# A minibinder against glycine cleavage system H protein

The target was the H protein of the glycine cleavage system, a small carrier of reaction intermediates, here in a fungal (saccharomyceta) version. Its site spanned strands, loops and helices and mixed nonpolar patches with acidic side chains. An 88-residue minibinder met it with two strands and two helices.

Target sequence: MNGSFCPTLTGTLTDTELPATVGITDYAQTALGDVVYVELPVEGDGVEAGDAIGAIESVKSASDIFSPVSGTVVEANAELVRNPGLINGGGAEDDGWICKIEVKDSKEIETLMDKAGYDAYVKGLGH

Starting binder sequence: DDDDAYFRLIVIFLRVGGELFLLKYFEPAMSRADFREFRRIMRANAGNPERRREARREFLREFRERMARRSRGYPFRYYPYRRYRRRR

Predicted structure:
Amino acid sequence: MNGSFCPTLTGTLTDTELPATVGITDYAQTALGDVVYVELPVEGDGVEAGDAIGAIESVKSASDIFSPVSGTVVEANAELVRNPGLINGGGAEDDGWICKIEVKDSKEIETLMDKAGYDAYVKGLGH
Amino acid sequence: DDDDAYFRLIVIFLRVGGELFLLKYFEPAMSRADFREFRRIMRANAGNPERRREARREFLREFRERMARRSRGYPFRYYPYRRYRRRR
């Protein structure tokens, strides 16, 4: 039965057993402006890729946050309730994460851009 | 000759272990008039956090739907950002 599994090293699997961290990039926080409010995803909710799971409000705009993957929200970053500006001050990709999701289907990750592709894409935008 | 300055690129990261993955999508940018109306609604509901949340969700959904109808689906497809702010 398990012949399709036996050659696979568990250490070579993606970290699908660890929750994935979701946030907005430094590019996105710059485009939005000074963040003044964050609607966090709800811990325990099941989400599908493309669902609006939260929102960000800035001094000049508001935007939904869409989930990049399907899964379960296992943690939301409560610090953003008290300090939404954490997203702007260089922390968007660090302490300013939005939520953590236990990924349901790791195949969905294959549709996302890797970091090298993203860096090249943003560089080509001519900032 | 469409006005690409009316859409903004939103990039969401997904970090899995030590690997970083990114979702990009285009969303219609709010005009000053749209944002002023958004703020009016948020202020009107400031005394009730749950009602404020509901009003925000409704506004954003309606805004996207309105912009999608106006653009006939074009603004929500993948769309490279090519415009800087006005030059005049």

Every structure and every effect reported here came from computational prediction rather than measurement. Each round was built on and compared with the working design, the best variant up to that point.

## Round 1: Leu23Val and Phe38Tyr

Leu23Val and Phe38Tyr together left predicted binding about the same. On the binder's second strand, the shorter valine still reached the target's Pro68 and Leu112. On the first helix, Tyr38 kept the ring's contacts with target Glu57 and Ala62 and added a hydrogen bond to Glu57, while binder Arg52 lost its salt bridge to that glutamate. One polar interaction may simply have replaced another. Neither mutation was kept.

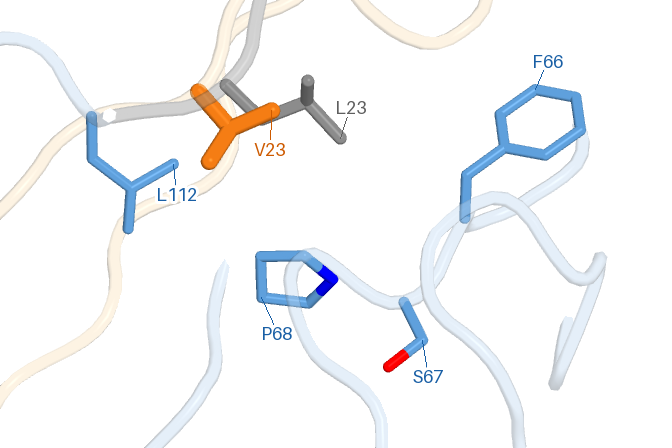
Leu23Val near target Phe66, Pro68 and Leu112, with the old side chain in gray, the new one in orange and target residues in blue. Here and below, any dashes link polar atoms that lie close in one sampled model; some don't hold up in repeat predictions, and the text doesn't count them.

## Round 2: Arg15Gln and Leu20Val

With Arg15Gln and Leu20Val, the design underperformed in silico. Gln15, on the first strand, preserved the backbone pairing with target Thr21 but lacked the arginine's hydrogen bond to the backbone of target Glu93. On the second strand, Leu20 had rested against target Lys115 and paired with its backbone, whereas valine only grazed Asp114 and Lys115. Either loss could have been responsible, and both mutations were dropped.

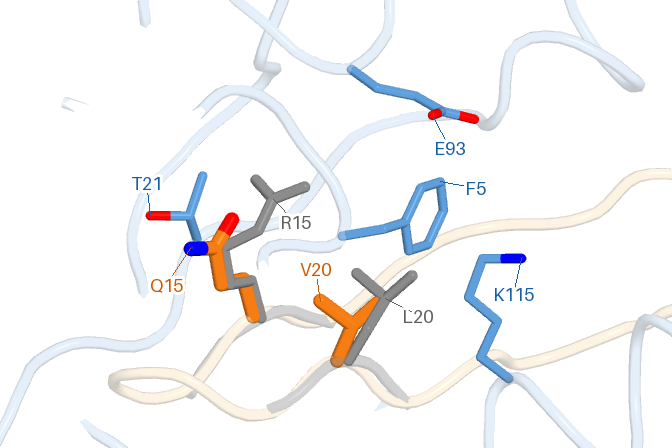
Arg15Gln and Leu20Val with target Thr21, Glu93 and Lys115.

## Round 3: Phe13Tyr and Phe21Tyr

Phe13Tyr and Phe21Tyr made little difference to the ranking. Tyr13, on the first strand, still covered the target from Thr21 to Thr25, along with Glu93, and gained a hydrogen bond to the backbone of Ala92. Tyr21, on the second, remained against target Ile109 and Leu112. Both sites seemed to have room for a hydroxyl, but the starting sequence remained the working design.

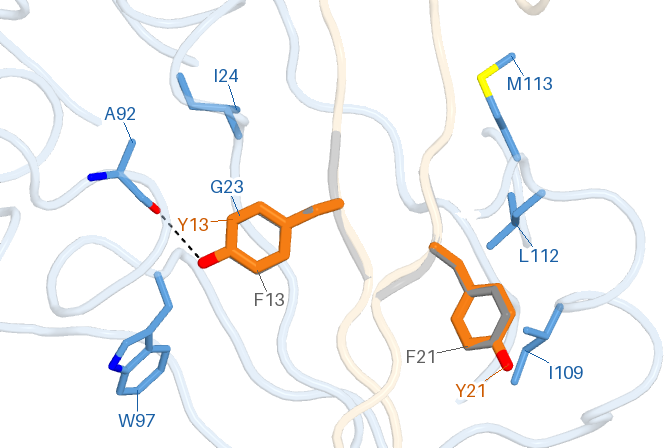
Phe13Tyr and Phe21Tyr with target Gly23, Ile24, Ala92, Ile109 and Leu112.

## Round 4: Ile12Tyr and Arg57Val

The combination of Ile12Tyr and Arg57Val was predicted to destabilize the complex. Ile12, on the first strand, had fitted against target Ile65, Phe66 and Pro68. The larger tyrosine left Pro68, reached Ile24 and hydrogen-bonded to the backbone of Asp64 and Phe66. The binder settled differently, and its Tyr25 lost its own bond to target Asp64. On the second helix, Val57 could not replace the arginine's salt bridge to target Glu39. Crowding, lost charge pairing or both may have mattered, and the pair was discarded.

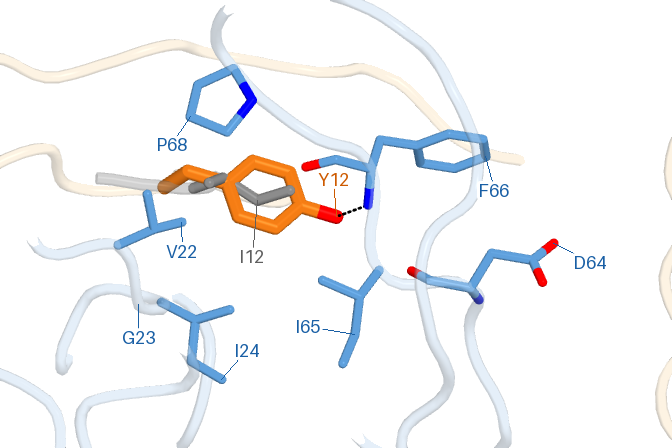
Ile12Tyr with target Ile24, Asp64, Ile65, Phe66 and Pro68.

## Round 5: Ile12Val and Met30Phe

Ile12Val and Met30Phe were introduced together, and the modelled interface improved. Valine retained only Pro68 among the isoleucine's target partners, while binder Leu23 now reached target Phe66. In the loop after the second strand, Met30 had touched target Ala62, and the broader phenylalanine covered Ser61 as well. Binder Arg8 also gained a hydrogen bond to the backbone of target Ala31. The fit may have become snugger, although neither mutation could be credited alone. This variant became the working design.

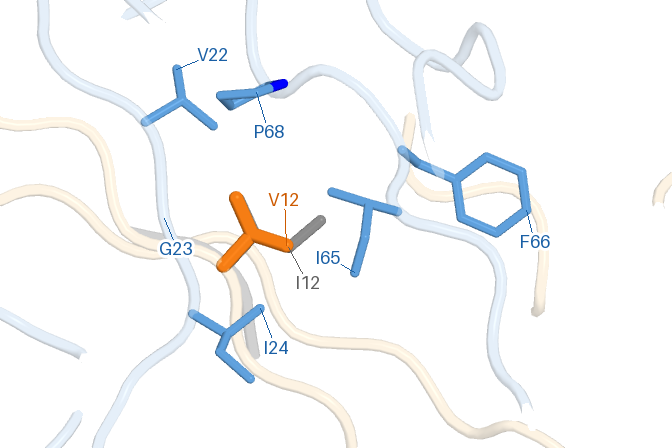
Ile12Val with target Ile24, Ile65, Phe66 and Pro68.

## Round 6: Leu14Arg and Arg85Lys

Leu14Arg with Arg85Lys was predicted to diminish binding sharply. Leu14, on the first strand, had occupied a nonpolar pocket formed by target Ala20, Pro68, Val69, Ile109 and Leu112. Arginine left it and hydrogen-bonded to the backbone of target Glu93, and the binder moved, losing contacts with target Leu32 and Tyr121. Position 85, in the binder's tail, had no lasting contact before or after, so a charge unsuited to the pocket was the likelier cause. Both mutations were rejected.

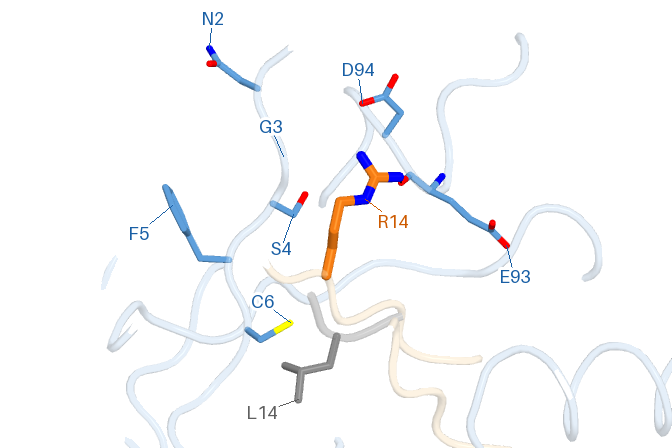
Leu14Arg, with the old binder laid onto the new pose, near target Phe5, Glu93 and Asp94.

## Round 7: Phe13Leu and Arg82Lys

The variant carrying Phe13Leu and Arg82Lys ranked worse. Leucine preserved the backbone pairing with target Gly23, but of the broad surface under the phenylalanine it touched only Gly23 and Glu93. Position 82, in the tail, stayed off the target with either side chain. The smaller footprint at position 13 offered the more plausible explanation, and the working design stood.

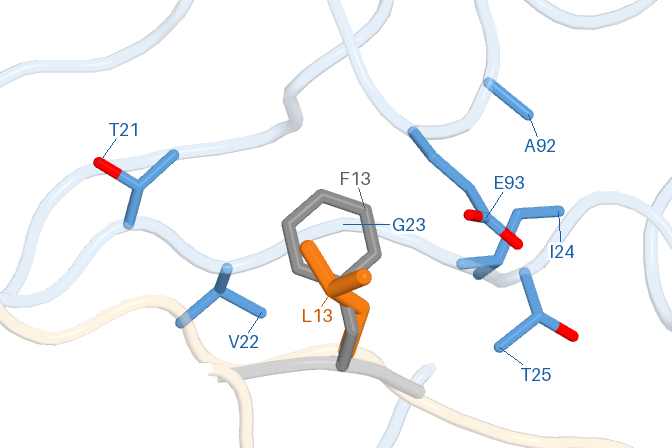
Phe13Leu with target Thr21 to Thr25 and Glu93.

## Round 8: Val11Pro and Gly17Asp

When Val11Pro was combined with Gly17Asp, the modelled interface deteriorated. On the first strand, proline kept valine's backbone bond to target Thr25 and its contact with Tyr118, and added Tyr27 and Ala28. Asp17, in the turn between the strands, merely brushed target Leu18, where glycine had made no regular contact. These contacts did not explain the decline. Proline may have strained the strand, or the turn may have needed glycine's flexibility. Neither was retained.

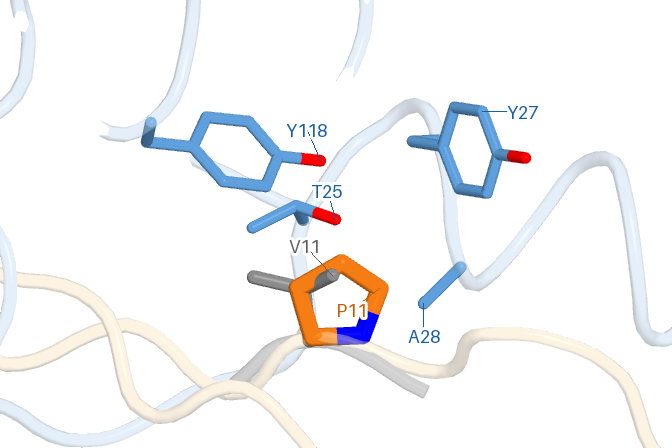
Val11Pro with target Thr25, Tyr27, Ala28 and Tyr118.

## Round 9: Phe13Leu

Phe13Leu on its own underperformed in silico. This time leucine touched target Gly23, Ile24, Thr25 and Glu93, but it still missed Thr21 and Val22, and binder Leu23 lost target Phe66. The mutation was therefore enough for a decline without Arg82Lys. Given the earlier tolerance of tyrosine, a flat ring seemed best suited to lying over target Gly23, which has no side chain. Phe13 stayed.

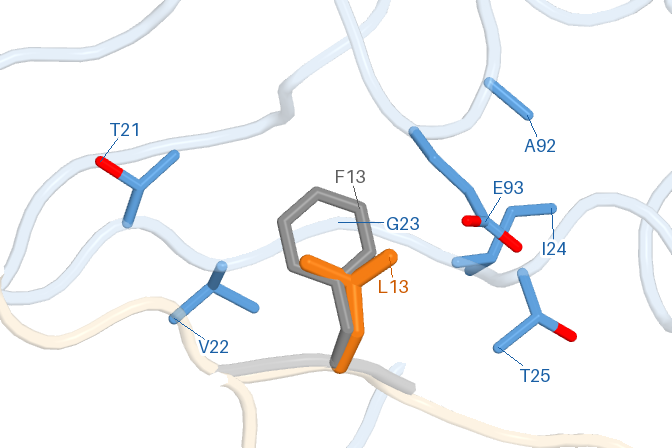
Phe13Leu with target Thr21 to Thr25, Ala92 and Glu93.

## Round 10: Leu20Gln

Leu20Gln was predicted to destabilize the complex severely. Leucine had lain against target Lys115, presumably along the nonpolar part of its side chain. The glutamine variant could not be placed reliably on the target, so no new contacts could be read. Together with the valine variant of round 2, this suggested a need for both reach and nonpolar character, though one lost contact hardly explained so large an effect. Leucine was kept.

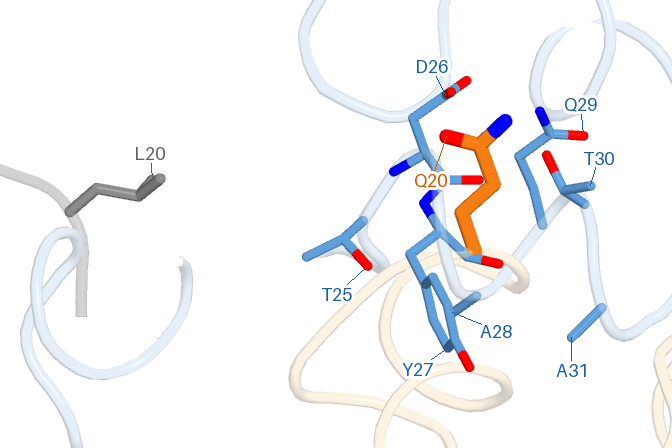
Leu20Gln, with the variant laid onto the earlier design's pose, and target Thr25 to Ala31.

## Round 11: Tyr25Phe and Arg82Lys

Pairing Tyr25Phe with Arg82Lys was predicted to diminish binding. Tyr25, on the second strand, had leaned against target Phe66 and hydrogen-bonded to the backbone of Asp64 and Phe66. Phenylalanine retained the ring contact but could not make those bonds, and binder Leu23 also lost target Phe66. Position 82 again lay off the interface, which pointed to the missing hydroxyl. The pair was not adopted.

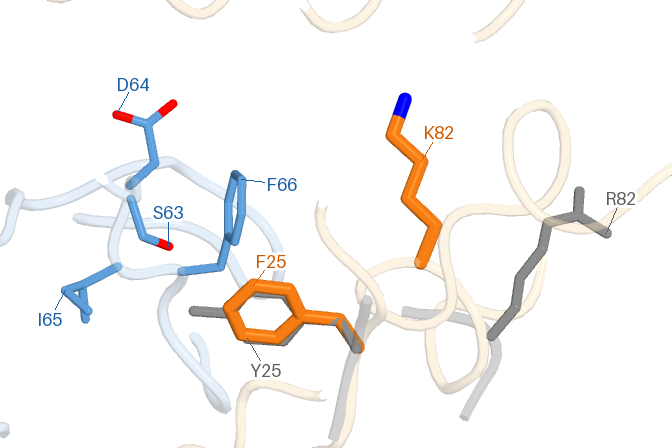
Tyr25Phe, from the variant that also carried Arg82Lys, with target Ser63, Asp64, Ile65 and Phe66.

## Round 12: Phe21Tyr

Phe21Tyr alone ranked about level with the working design. The ring sat against target Ile109 and Leu112 as before, and the hydroxyl found no target partner. As in round 3, this patch appeared to accept either aromatic residue, and Phe21 remained.

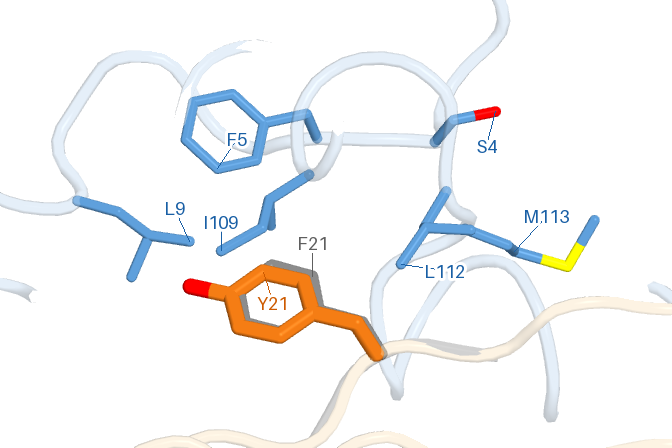
Phe21Tyr with target Ile109, Leu112 and Met113.

## Round 13: Tyr25Phe

With Tyr25Phe as the only mutation, the modelled interface deteriorated. The ring still met target Phe66, but the hydrogen bonds to the backbone of Asp64 and Phe66 disappeared, with no other contact lost. This isolated the hydroxyl, which probably satisfied backbone groups otherwise left unpaired beside the ring. Tyr25 was retained.

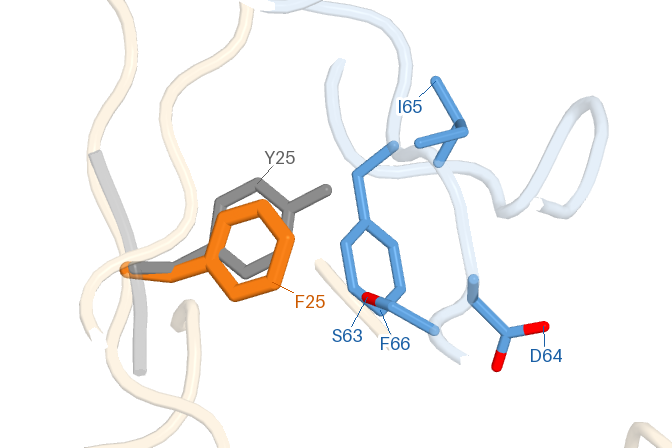
Tyr25Phe with target Ser63, Asp64, Ile65 and Phe66.

## Round 14: Phe35Asp

Phe35Asp ranked far worse. From the first helix, phenylalanine had covered the target loop of Val59, Lys60 and Ser61. Aspartate made only glancing contact with Lys60, and binder Arg8 lost its bond to target Ala31. Although the lysine offered an opposite charge, this loop evidently favored a broad nonpolar surface. The mutation was discarded.

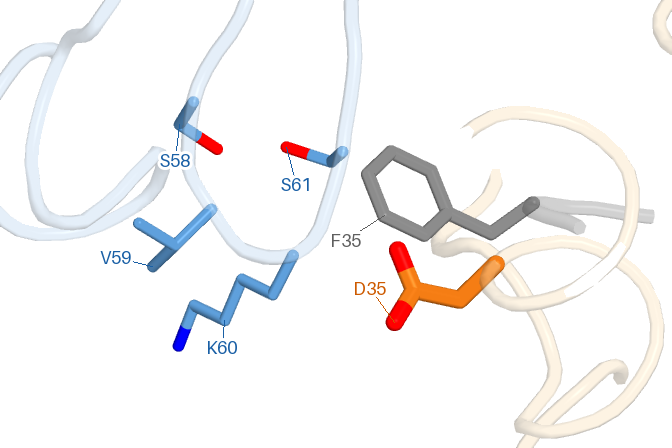
Phe35Asp with target Ser58, Val59, Lys60 and Ser61.

## Round 15: Phe13Ile and Arg88Gln

Phe13Ile together with Arg88Gln underperformed in silico. Like leucine, isoleucine preserved the backbone pairing with target Gly23 but fell short of Thr21 and Val22. Residue 88, at the binder's C-terminus, made no persistent contact in either form. The result again suggested that hydrophobicity alone could not replace the ring at position 13, and the working design was unchanged.

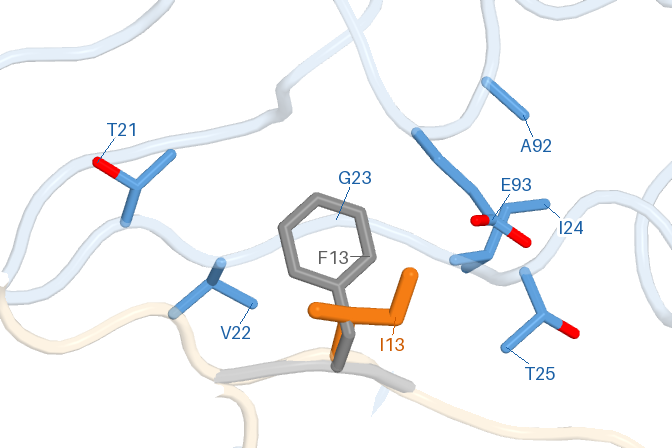
Phe13Ile with target Thr21 to Thr25 and Glu93.

## Round 16: Phe21Leu

The single mutation Phe21Leu was predicted to diminish binding. Leucine still touched target Ile109 and Leu112 and added Asp114, while binder Leu23 lost target Phe66. The local contacts alone did not account for the decline, but since tyrosine had been tolerated, a ring probably filled this patch better. Phe21 was kept.

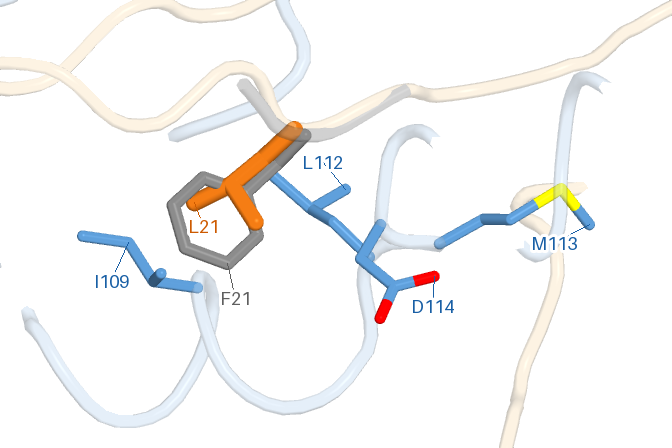
Phe21Leu with target Ile109, Leu112, Met113 and Asp114.

## Round 17: Arg8Met

Arg8Met was predicted to boost binding. On the first strand, arginine had touched target Ala31 and hydrogen-bonded to its backbone. Methionine gave that up and settled against target Leu32 and Ser61. Elsewhere, binder Glu27 gained contact with target Ser63 as binder Leu60 lost it. A flexible, uncharged side chain probably suited the surface beside Leu32 better than a guanidinium group, which is costly to strip of water. The mutation entered the working design.

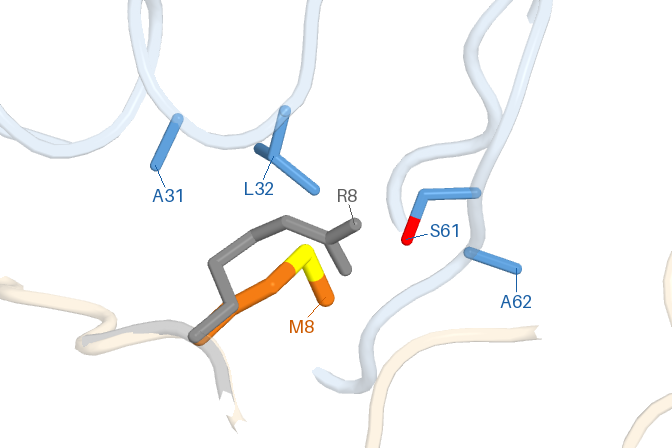
Arg8Met with target Ala31, Leu32, Ser61 and Ala62.

## What the predictions favored

The best design carried Arg8Met, Ile12Val and Met30Phe. It ranked far better than the start and had a confidently predicted interface, although its real binding remained untested.

Final binder sequence: DDDDAYFMLIVVFLRVGGELFLLKYFEPAFSRADFREFRRIMRANAGNPERRREARREFLREFRERMARRSRGYPFRYYPYRRYRRRR

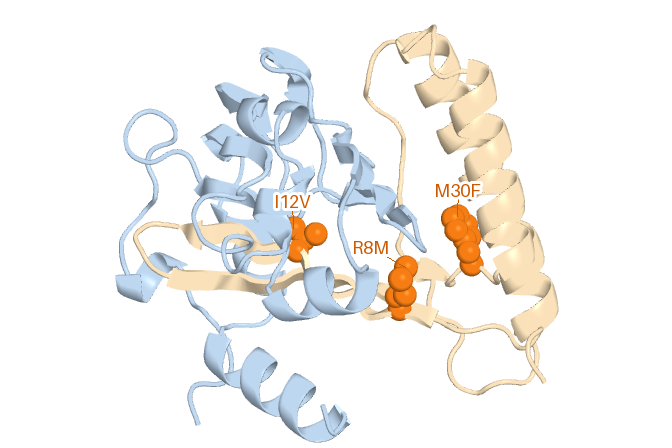
The whole final complex, with the target in pale blue, the binder in pale orange and the side chains that differ from the start as orange spheres.

The predictions favored a first strand paired with the target backbone at Thr21, Gly23 and Thr25 and lined with nonpolar side chains: methionine at binder position 8 beside target Leu32, an aromatic ring at 13 over Gly23, and leucine at 14 in the pocket around Pro68. On the second strand they favored leucine at 20 against target Lys115, an aromatic ring at 21 against Ile109 and Leu112, and tyrosine at 25 to bond with the backbone of Asp64 and Phe66.

Around the target loop from Val59 to Ser61, they favored the binder's Phe35 and also Phe30, the latter supported only in combination with Val12. Arginines on the second helix complemented target Glu39, Glu57 and Asp64, though none was tested alone.

The changes to avoid, by these predictions, were above all charged or polar residues at binder positions 14, 20 and 35, followed by aliphatic replacements for the rings at 13 and 21 and removal of the Tyr25 hydroxyl.